Q: What chemical problem does this site on the general stress protein of Aliicoccus persicus pose?

A: It mixes acidic and basic side chains with exposed aromatic and aliphatic ones. A binder must cover the nonpolar surface while finding partners for the polar groups it takes away from water.

Q: Here is the target: MNYFEFFNTQEEVLQYIERLKEEGYFEEDIHLVTEDTDFDALNYTGVKVHYHLIDNQLKAFFSKEQQGESFLRDHHFIDEDIEAYLKDVESGKYLIVVDPEDLKMRERQMNERDDVE

And here is the starting design, a 70-residue minibinder with two helices: SEEERRERSRKLTKIAESYYNQAVYPLGKVAENRAAGRGPRRNERLLRRAAESFRDSAEALEALRLNEAQ

Computed backbone of the complex, before any changes:
Amino acid sequence: MNYFEFFNTQEEVLQYIERLKEEGYFEEDIHLVTEDTDFDALNYTGVKVHYHLIDNQLKAFFSKEQQGESFLRDHHFIDEDIEAYLKDVESGKYLIVVDPEDLKMRERQMNERDDVE
Amino acid sequence: SEEERRERSRKLTKIAESYYNQAVYPLGKVAENRAAGRGPRRNERLLRRAAESFRDSAEALEALRLNEAQ
């Protein structure tokens, strides 16, 4: 079961990413769905970005698998929820998604000292 | 319009940069994990993600080339 949260600003997203890391998530297991192509601070993180592009000419350059709709469907969101959430993203909101099963995986890796960096 | 095409090119450049960084980050983690003698399952996931992100970056660069050729 996935956890998700919406935010209105880049700063709120960065603060939440730090909280998720404090909870034990690896950065590569934190997902962001956004329309914002100008979130440069993410270039210095390991967060996975799934773009939701509304300009049809821009969107046509990318496969369905690269888009946020496919990501949400692959993470067990139902179609009605996906439609509503992507409308919020289109309005300029940021959607963060994590899978709590990744924390169980991290606990096993901590016993192998995988997180000492 | 030309202004719209220029804005699309700017966005495609940013997207390609983002995907490139999403590829390089996991490769750095793989190297660190291998040096510590650990993380074979995490490294498999990181390598798969790096490959996907490099492909996505290459696709964004091709899109940029096509958009600028219009």

What are the comparisons based on?

A: Every structure and outcome here is predicted, not measured. Each variant is built on the current lead and compared with it.

Q: In the first helix, binder R10 forms a salt bridge with target D38, and binder I15 rests against target T37, Y51 and F62. Does R10Q/I15V undermine what the starting design does well?

A: No, it is predicted to keep pace, and the starting design remains the lead. Q10 has no lasting contact, while V15 keeps target Y51 and F62 but loses T37. The salt bridge appears dispensable here.

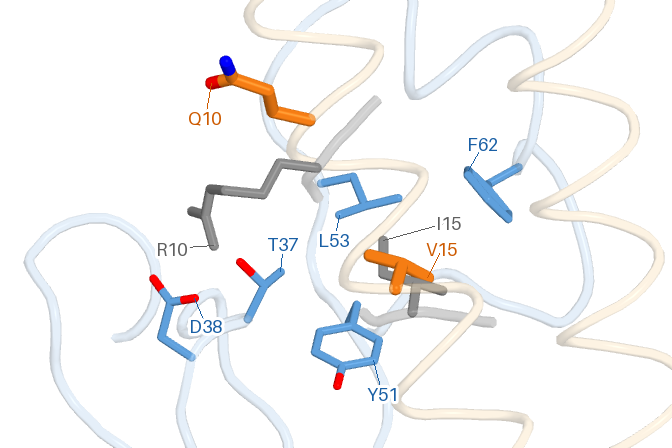
R10Q/I15V near target T37, D38, Y51 and F62, with old side chains gray, new ones orange and target residues blue. Only one of the repeated predictions is pictured each time, with dashes for its possible hydrogen bonds; some don't hold up in repeat predictions, and the text doesn't count them.

Q: Further along that helix, binder Y25 hydrogen-bonds to target E27 and touches T45 and G46, while binder K29 has no steady partner. Is Y25R/K29M likely to harm binding?

A: No, it is predicted to help, and it becomes the current lead. R25 keeps those neighbors, forms a salt bridge with target E27 and hydrogen-bonds to the Y44 backbone, despite approaching the target's positive K21. M29 also lies against E27. Better pairing around that acid may explain the gain, though neither mutation can be credited alone.

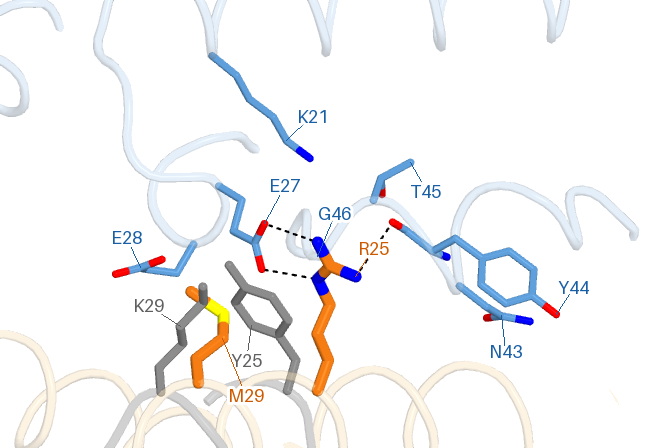
Y25R/K29M beside target K21, E27, Y44, T45 and G46.

Q: In the second helix, binder R42 leans on target F26 and pairs with E28. Would dropping R42F from the panel mean missing a better binder?

A: No, drop it; predicted binding declines sharply. F42 meets target Q109 instead, and the binder shifts position. A neutral ring cannot replace the salt bridge to E28, which probably helps hold the binder in place.

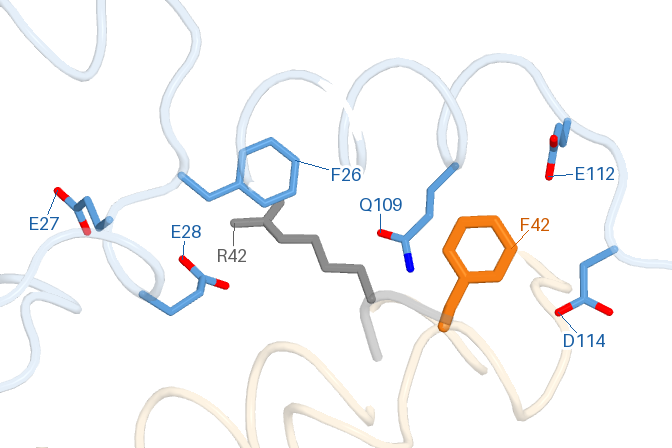
R42F with target F26, E28 and Q109.

Q: Binder A36, at the end of the first helix, has no stable target contact. Does A36Y undermine the current lead?

A: No, it holds level in the prediction and is not carried forward. The tyrosine finds no partner either, so its bulk seems to add nothing. Elsewhere, hydrogen bonds to target Q66 disappear without evident cost.

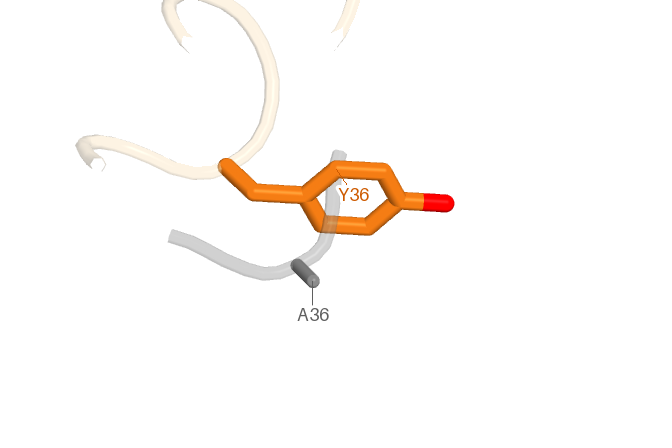
A36Y, with no target residue close enough to draw.

Q: Binder L46, in the second helix, sits against target E28. Is L46V likely to be harmful?

A: Yes, predicted binding is far worse. V46 still touches E28, although binder L12 loses target F61 and binder K14 loses target T37. Shorter, beta-branched valine may fit less well or weaken the helix, but the local contact does not explain so large a drop.

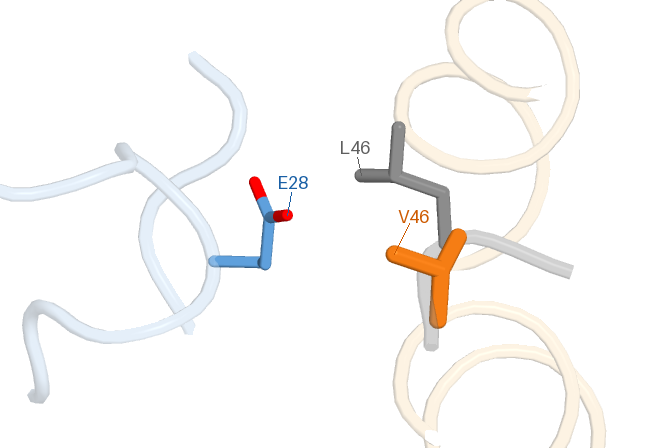
L46V beside target E28.

Q: Binder S18, in the first helix, touches and hydrogen-bonds to target Y51. Would leaving out S18I mean missing a better binder?

A: No, it is expected to bind about the same, so the lead stands. I18 trades target Y51 for L42, and the new nonpolar contact may offset the lost hydrogen bond.

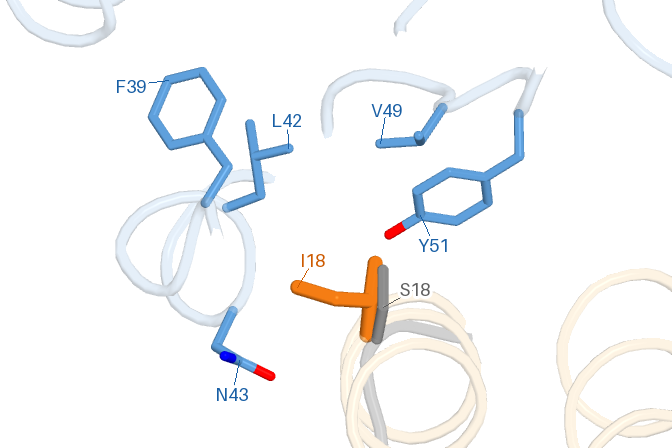
S18I among target L42, N43, V49 and Y51.

Q: Binder R45, in the second helix, forms a salt bridge with target D29. Does R45L undermine what already works?

A: Yes, severely, according to the prediction. L45 only grazes target R106, and binder M29 loses target E27. Leucine offers D29 no countercharge, which is the likely cause.

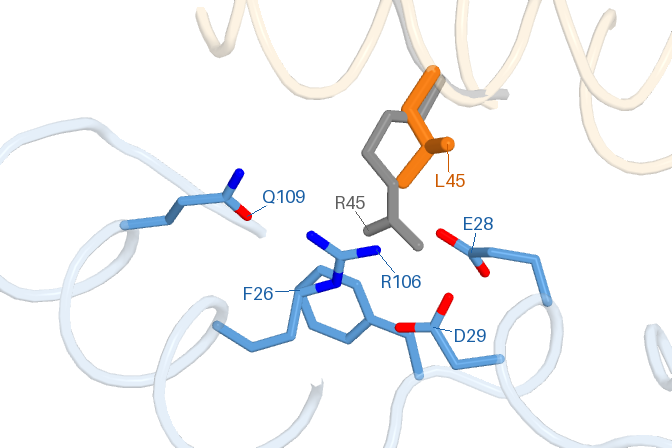
R45L with target E28, D29 and R106.

Q: Returning to binder L46 and its contact with target E28, is L46F likely to hurt binding?

A: Yes, the predicted loss is large. F46 has no steady contact, and the binder settles differently, losing links to target Q57 and D38. Since both valine and phenylalanine fare badly, this position seems to need leucine's particular shape.

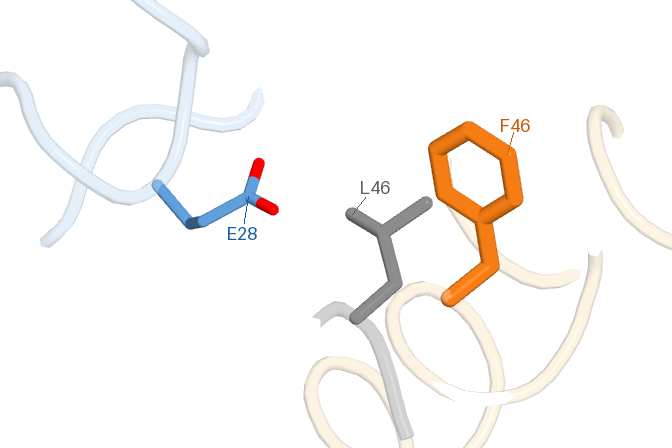
L46F beside target E28.

Q: In the first helix, binder K11 touches target T37 and L58, and binder S18 bonds to target Y51. Would skipping K11I/S18T cost me a better binder?

A: No, modelled binding is about the same, and neither mutation is kept. I11 touches the same residues, and T18 preserves the hydrogen bond. Lysine probably contributes through its carbon chain here, a role isoleucine can fill.

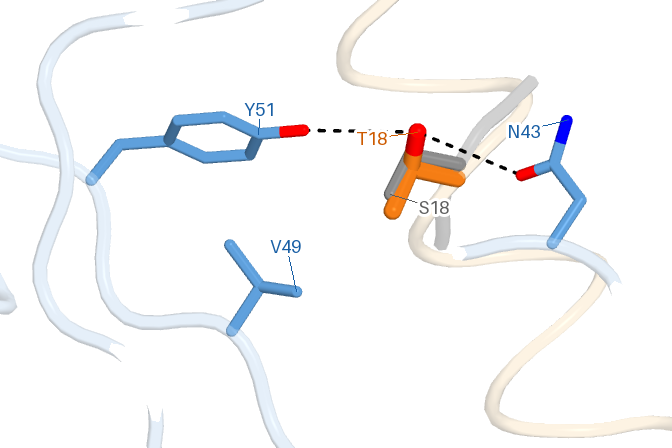
S18T near target N43, V49 and Y51.

Q: Toward opposite ends of the second helix, binder R41 forms a salt bridge with target E112, and binder A63 touches target F61. Does R41M/A63L undermine the current lead?

A: Yes, predicted binding is worse. M41 only brushes target M105, R108, Q109 and E112. L63 still meets F61, but hydrogen bonds to target Q66 vanish. The lost charge pair or the added bulk could be responsible.

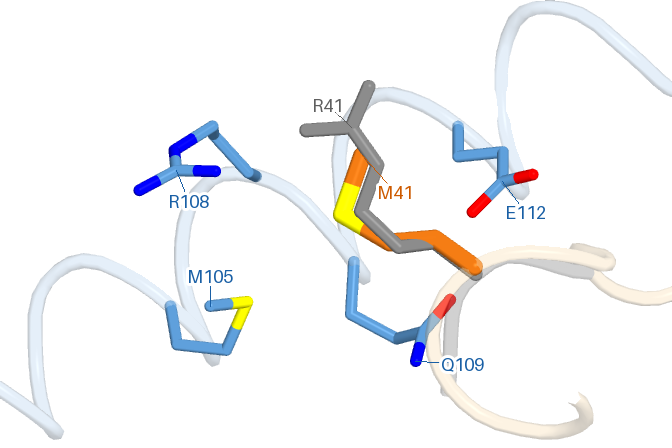
R41M with target M105, R108, Q109 and E112.

Q: Binder R49, in the second helix, hydrogen-bonds to the backbone of target E28 and lies against K48. Is R49L likely to be harmful?

A: No, it is predicted to be beneficial, and it joins Y25R/K29M in the current lead. L49 gives up the hydrogen bond but stays against target K48. Binder G37 gains a backbone hydrogen bond with target D114, and binder P40 and R41 add contacts with target E112. Leucine plausibly suits the lysine's carbon chain without placing another positive charge beside it.

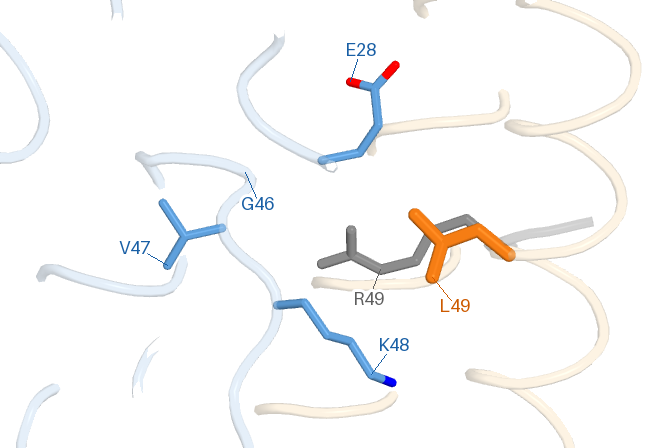
R49L near target E28, G46, V47 and K48.

Q: Binder Y20, in the first helix, has no consistent target contact. Would dropping Y20A mean overlooking a better binder?

A: No, drop it; computed binding declines. A20 makes no contact either. Binder R41 loses its backbone hydrogen bond to target E112, while binder S53 gains a bond to target K48. The contacts give no clear explanation, though the tyrosine may support the binder's own fold.

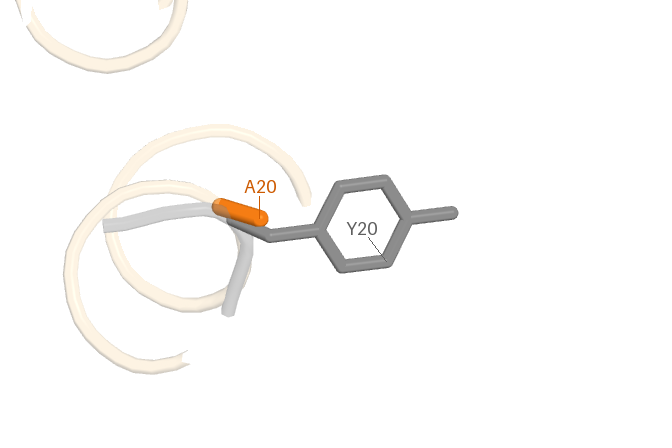
Y20A, with no target residue near enough to show.

Q: Binder E17, in the first helix, just grazes target N43, and binder L49 rests on target K48. Does E17K/L49M undermine the lead?

A: Yes, it is predicted to bind less well. K17 has no steady partner, and M49 touches target E28 and K48, but the backbone hydrogen bonds to target E112 and D114 are lost. That may account for the decline, without showing which mutation is responsible.

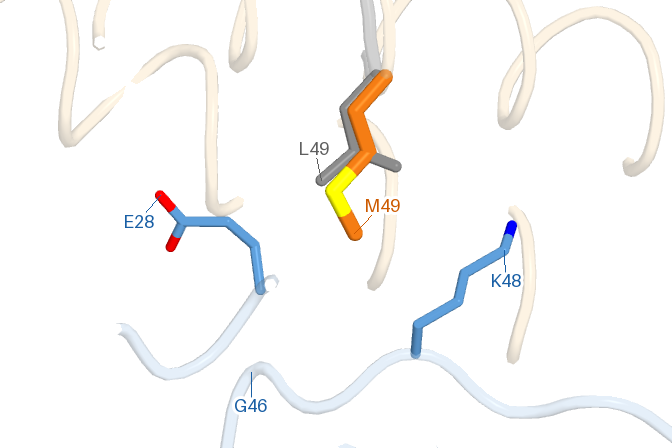
L49M with target E28, G46 and K48.

Q: Binder G39, in the loop, lightly touches target Q109 and E112. Binder D56, in the second helix, pairs with target K48 and hydrogen-bonds to Q66. Is G39S/D56H likely to harm binding?

A: Yes, it is modelled as far worse. H56 holds neither partner, S39 merely brushes target D114, and binder G37 loses its bond to D114. Losing the salt bridge could be costly, as could restricting a loop by replacing glycine; this variant cannot separate the two.

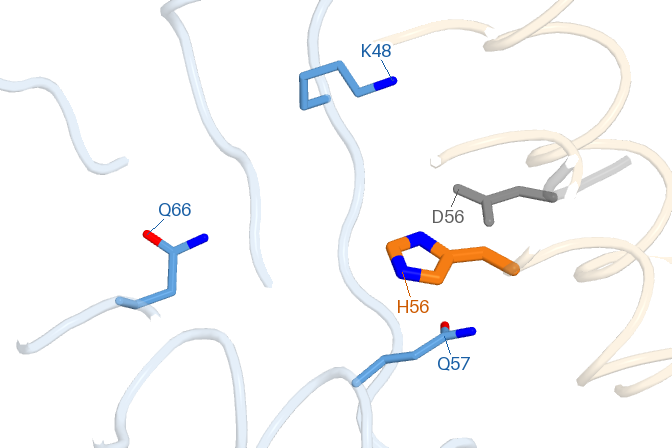
D56H near target K48, Q57 and Q66.

Q: In the first helix, binder N21 touches target N43, while binder R25 engages target E27, G46 and the Y44 backbone. Would omitting N21I/R25Y mean missing a better binder?

A: No, predicted binding falls. I21 contacts target N43 and Y44. Y25 keeps the backbone bond and lies along target Y44, T45 and G46, but leaves E27. This fits a useful salt bridge at position 25, though N21I and rearranged hydrogen bonds nearby may also matter.

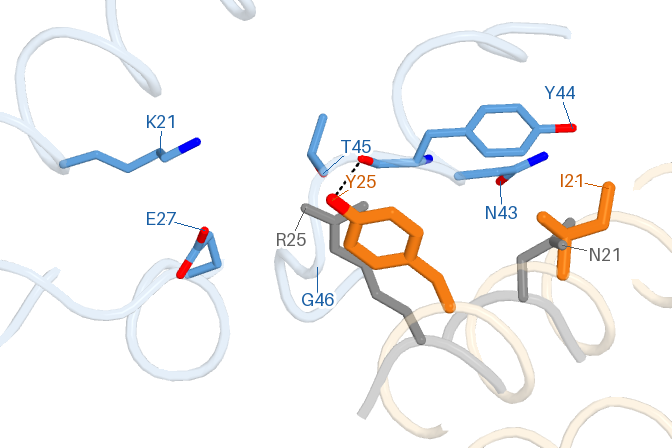
N21I/R25Y among target E27, N43, Y44, T45 and G46.

Q: Binder G37, in the loop, shares a backbone-to-backbone hydrogen bond with target D114. Does G37K undermine the current lead?

A: No, it is predicted to keep pace, and the lead retains glycine. K37 only skims target E112, R113 and D114, which suggests that this hydrogen bond is not essential by itself.

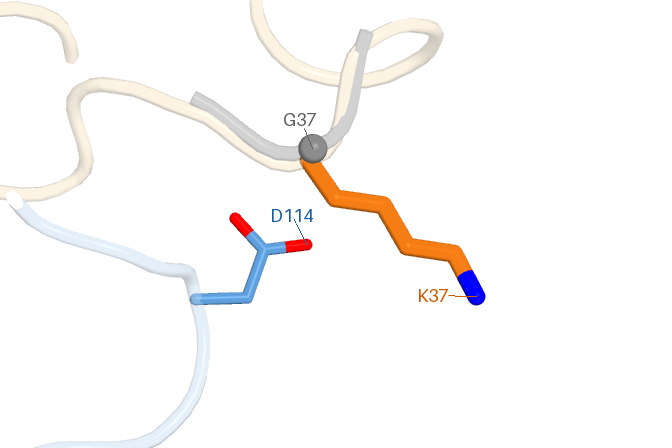
G37K beside target D114.

Q: Binder E17 makes only glancing contact with target N43. Is E17T likely to be harmful?

A: No, it is predicted to be neutral and is not adopted. T17 touches N43 just as lightly, as might be expected at the edge of an interface. Binder Y19 and D56 gain contacts with target Q67 without clear benefit.

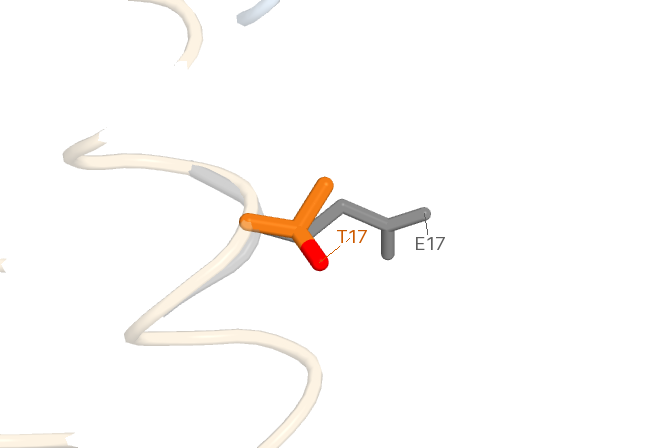
E17T, with no target residue close enough to appear.

Q: Which design comes out best overall?

A: The one carrying Y25R/K29M/R49L. It is predicted to bind better than the start, and its interface is modelled with confidence. Its sequence is: SEEERRERSRKLTKIAESYYNQAVRPLGMVAENRAAGRGPRRNERLLRLAAESFRDSAEALEALRLNEAQ

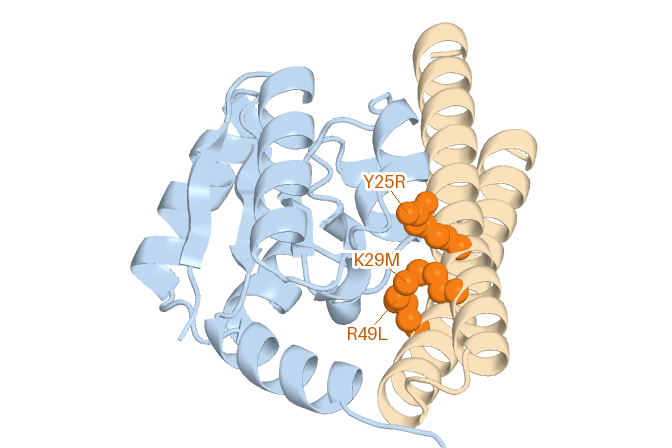
The whole final complex, with the target pale blue, the binder pale orange and the Y25R/K29M/R49L side chains as orange spheres.

Q: What does this target want from a binder?

A: The predictions favor arginines at binder positions 25, 42 and 45, facing the target's acidic run of E27, E28 and D29, with methionine at 29 alongside. The evidence is clearest for 42 and 45, where single mutations isolate the effect. They also favor leucine at binder 46 against target E28, and at binder 49 against target K48. Binder D56 and R41 seem worth keeping opposite target K48 and E112, although that rests on paired mutations.

Binder L12, I15, A60, A63 and L66 cover the target's nonpolar Y51, L58, F61 and F62 in the model, but their individual importance is largely untested. Binder positions 10, 11, 15, 18, 36 and 37 tolerate the substitutions tried, and 17 accepts threonine, all without predicted gain.

The predictions argue against making binder 42 or 45 nonpolar, changing the shape of L46, or trimming Y20 merely because it has no target contact. They favor matching charges at the acidic run, with a well-fitted aliphatic side chain along the stem of target K48.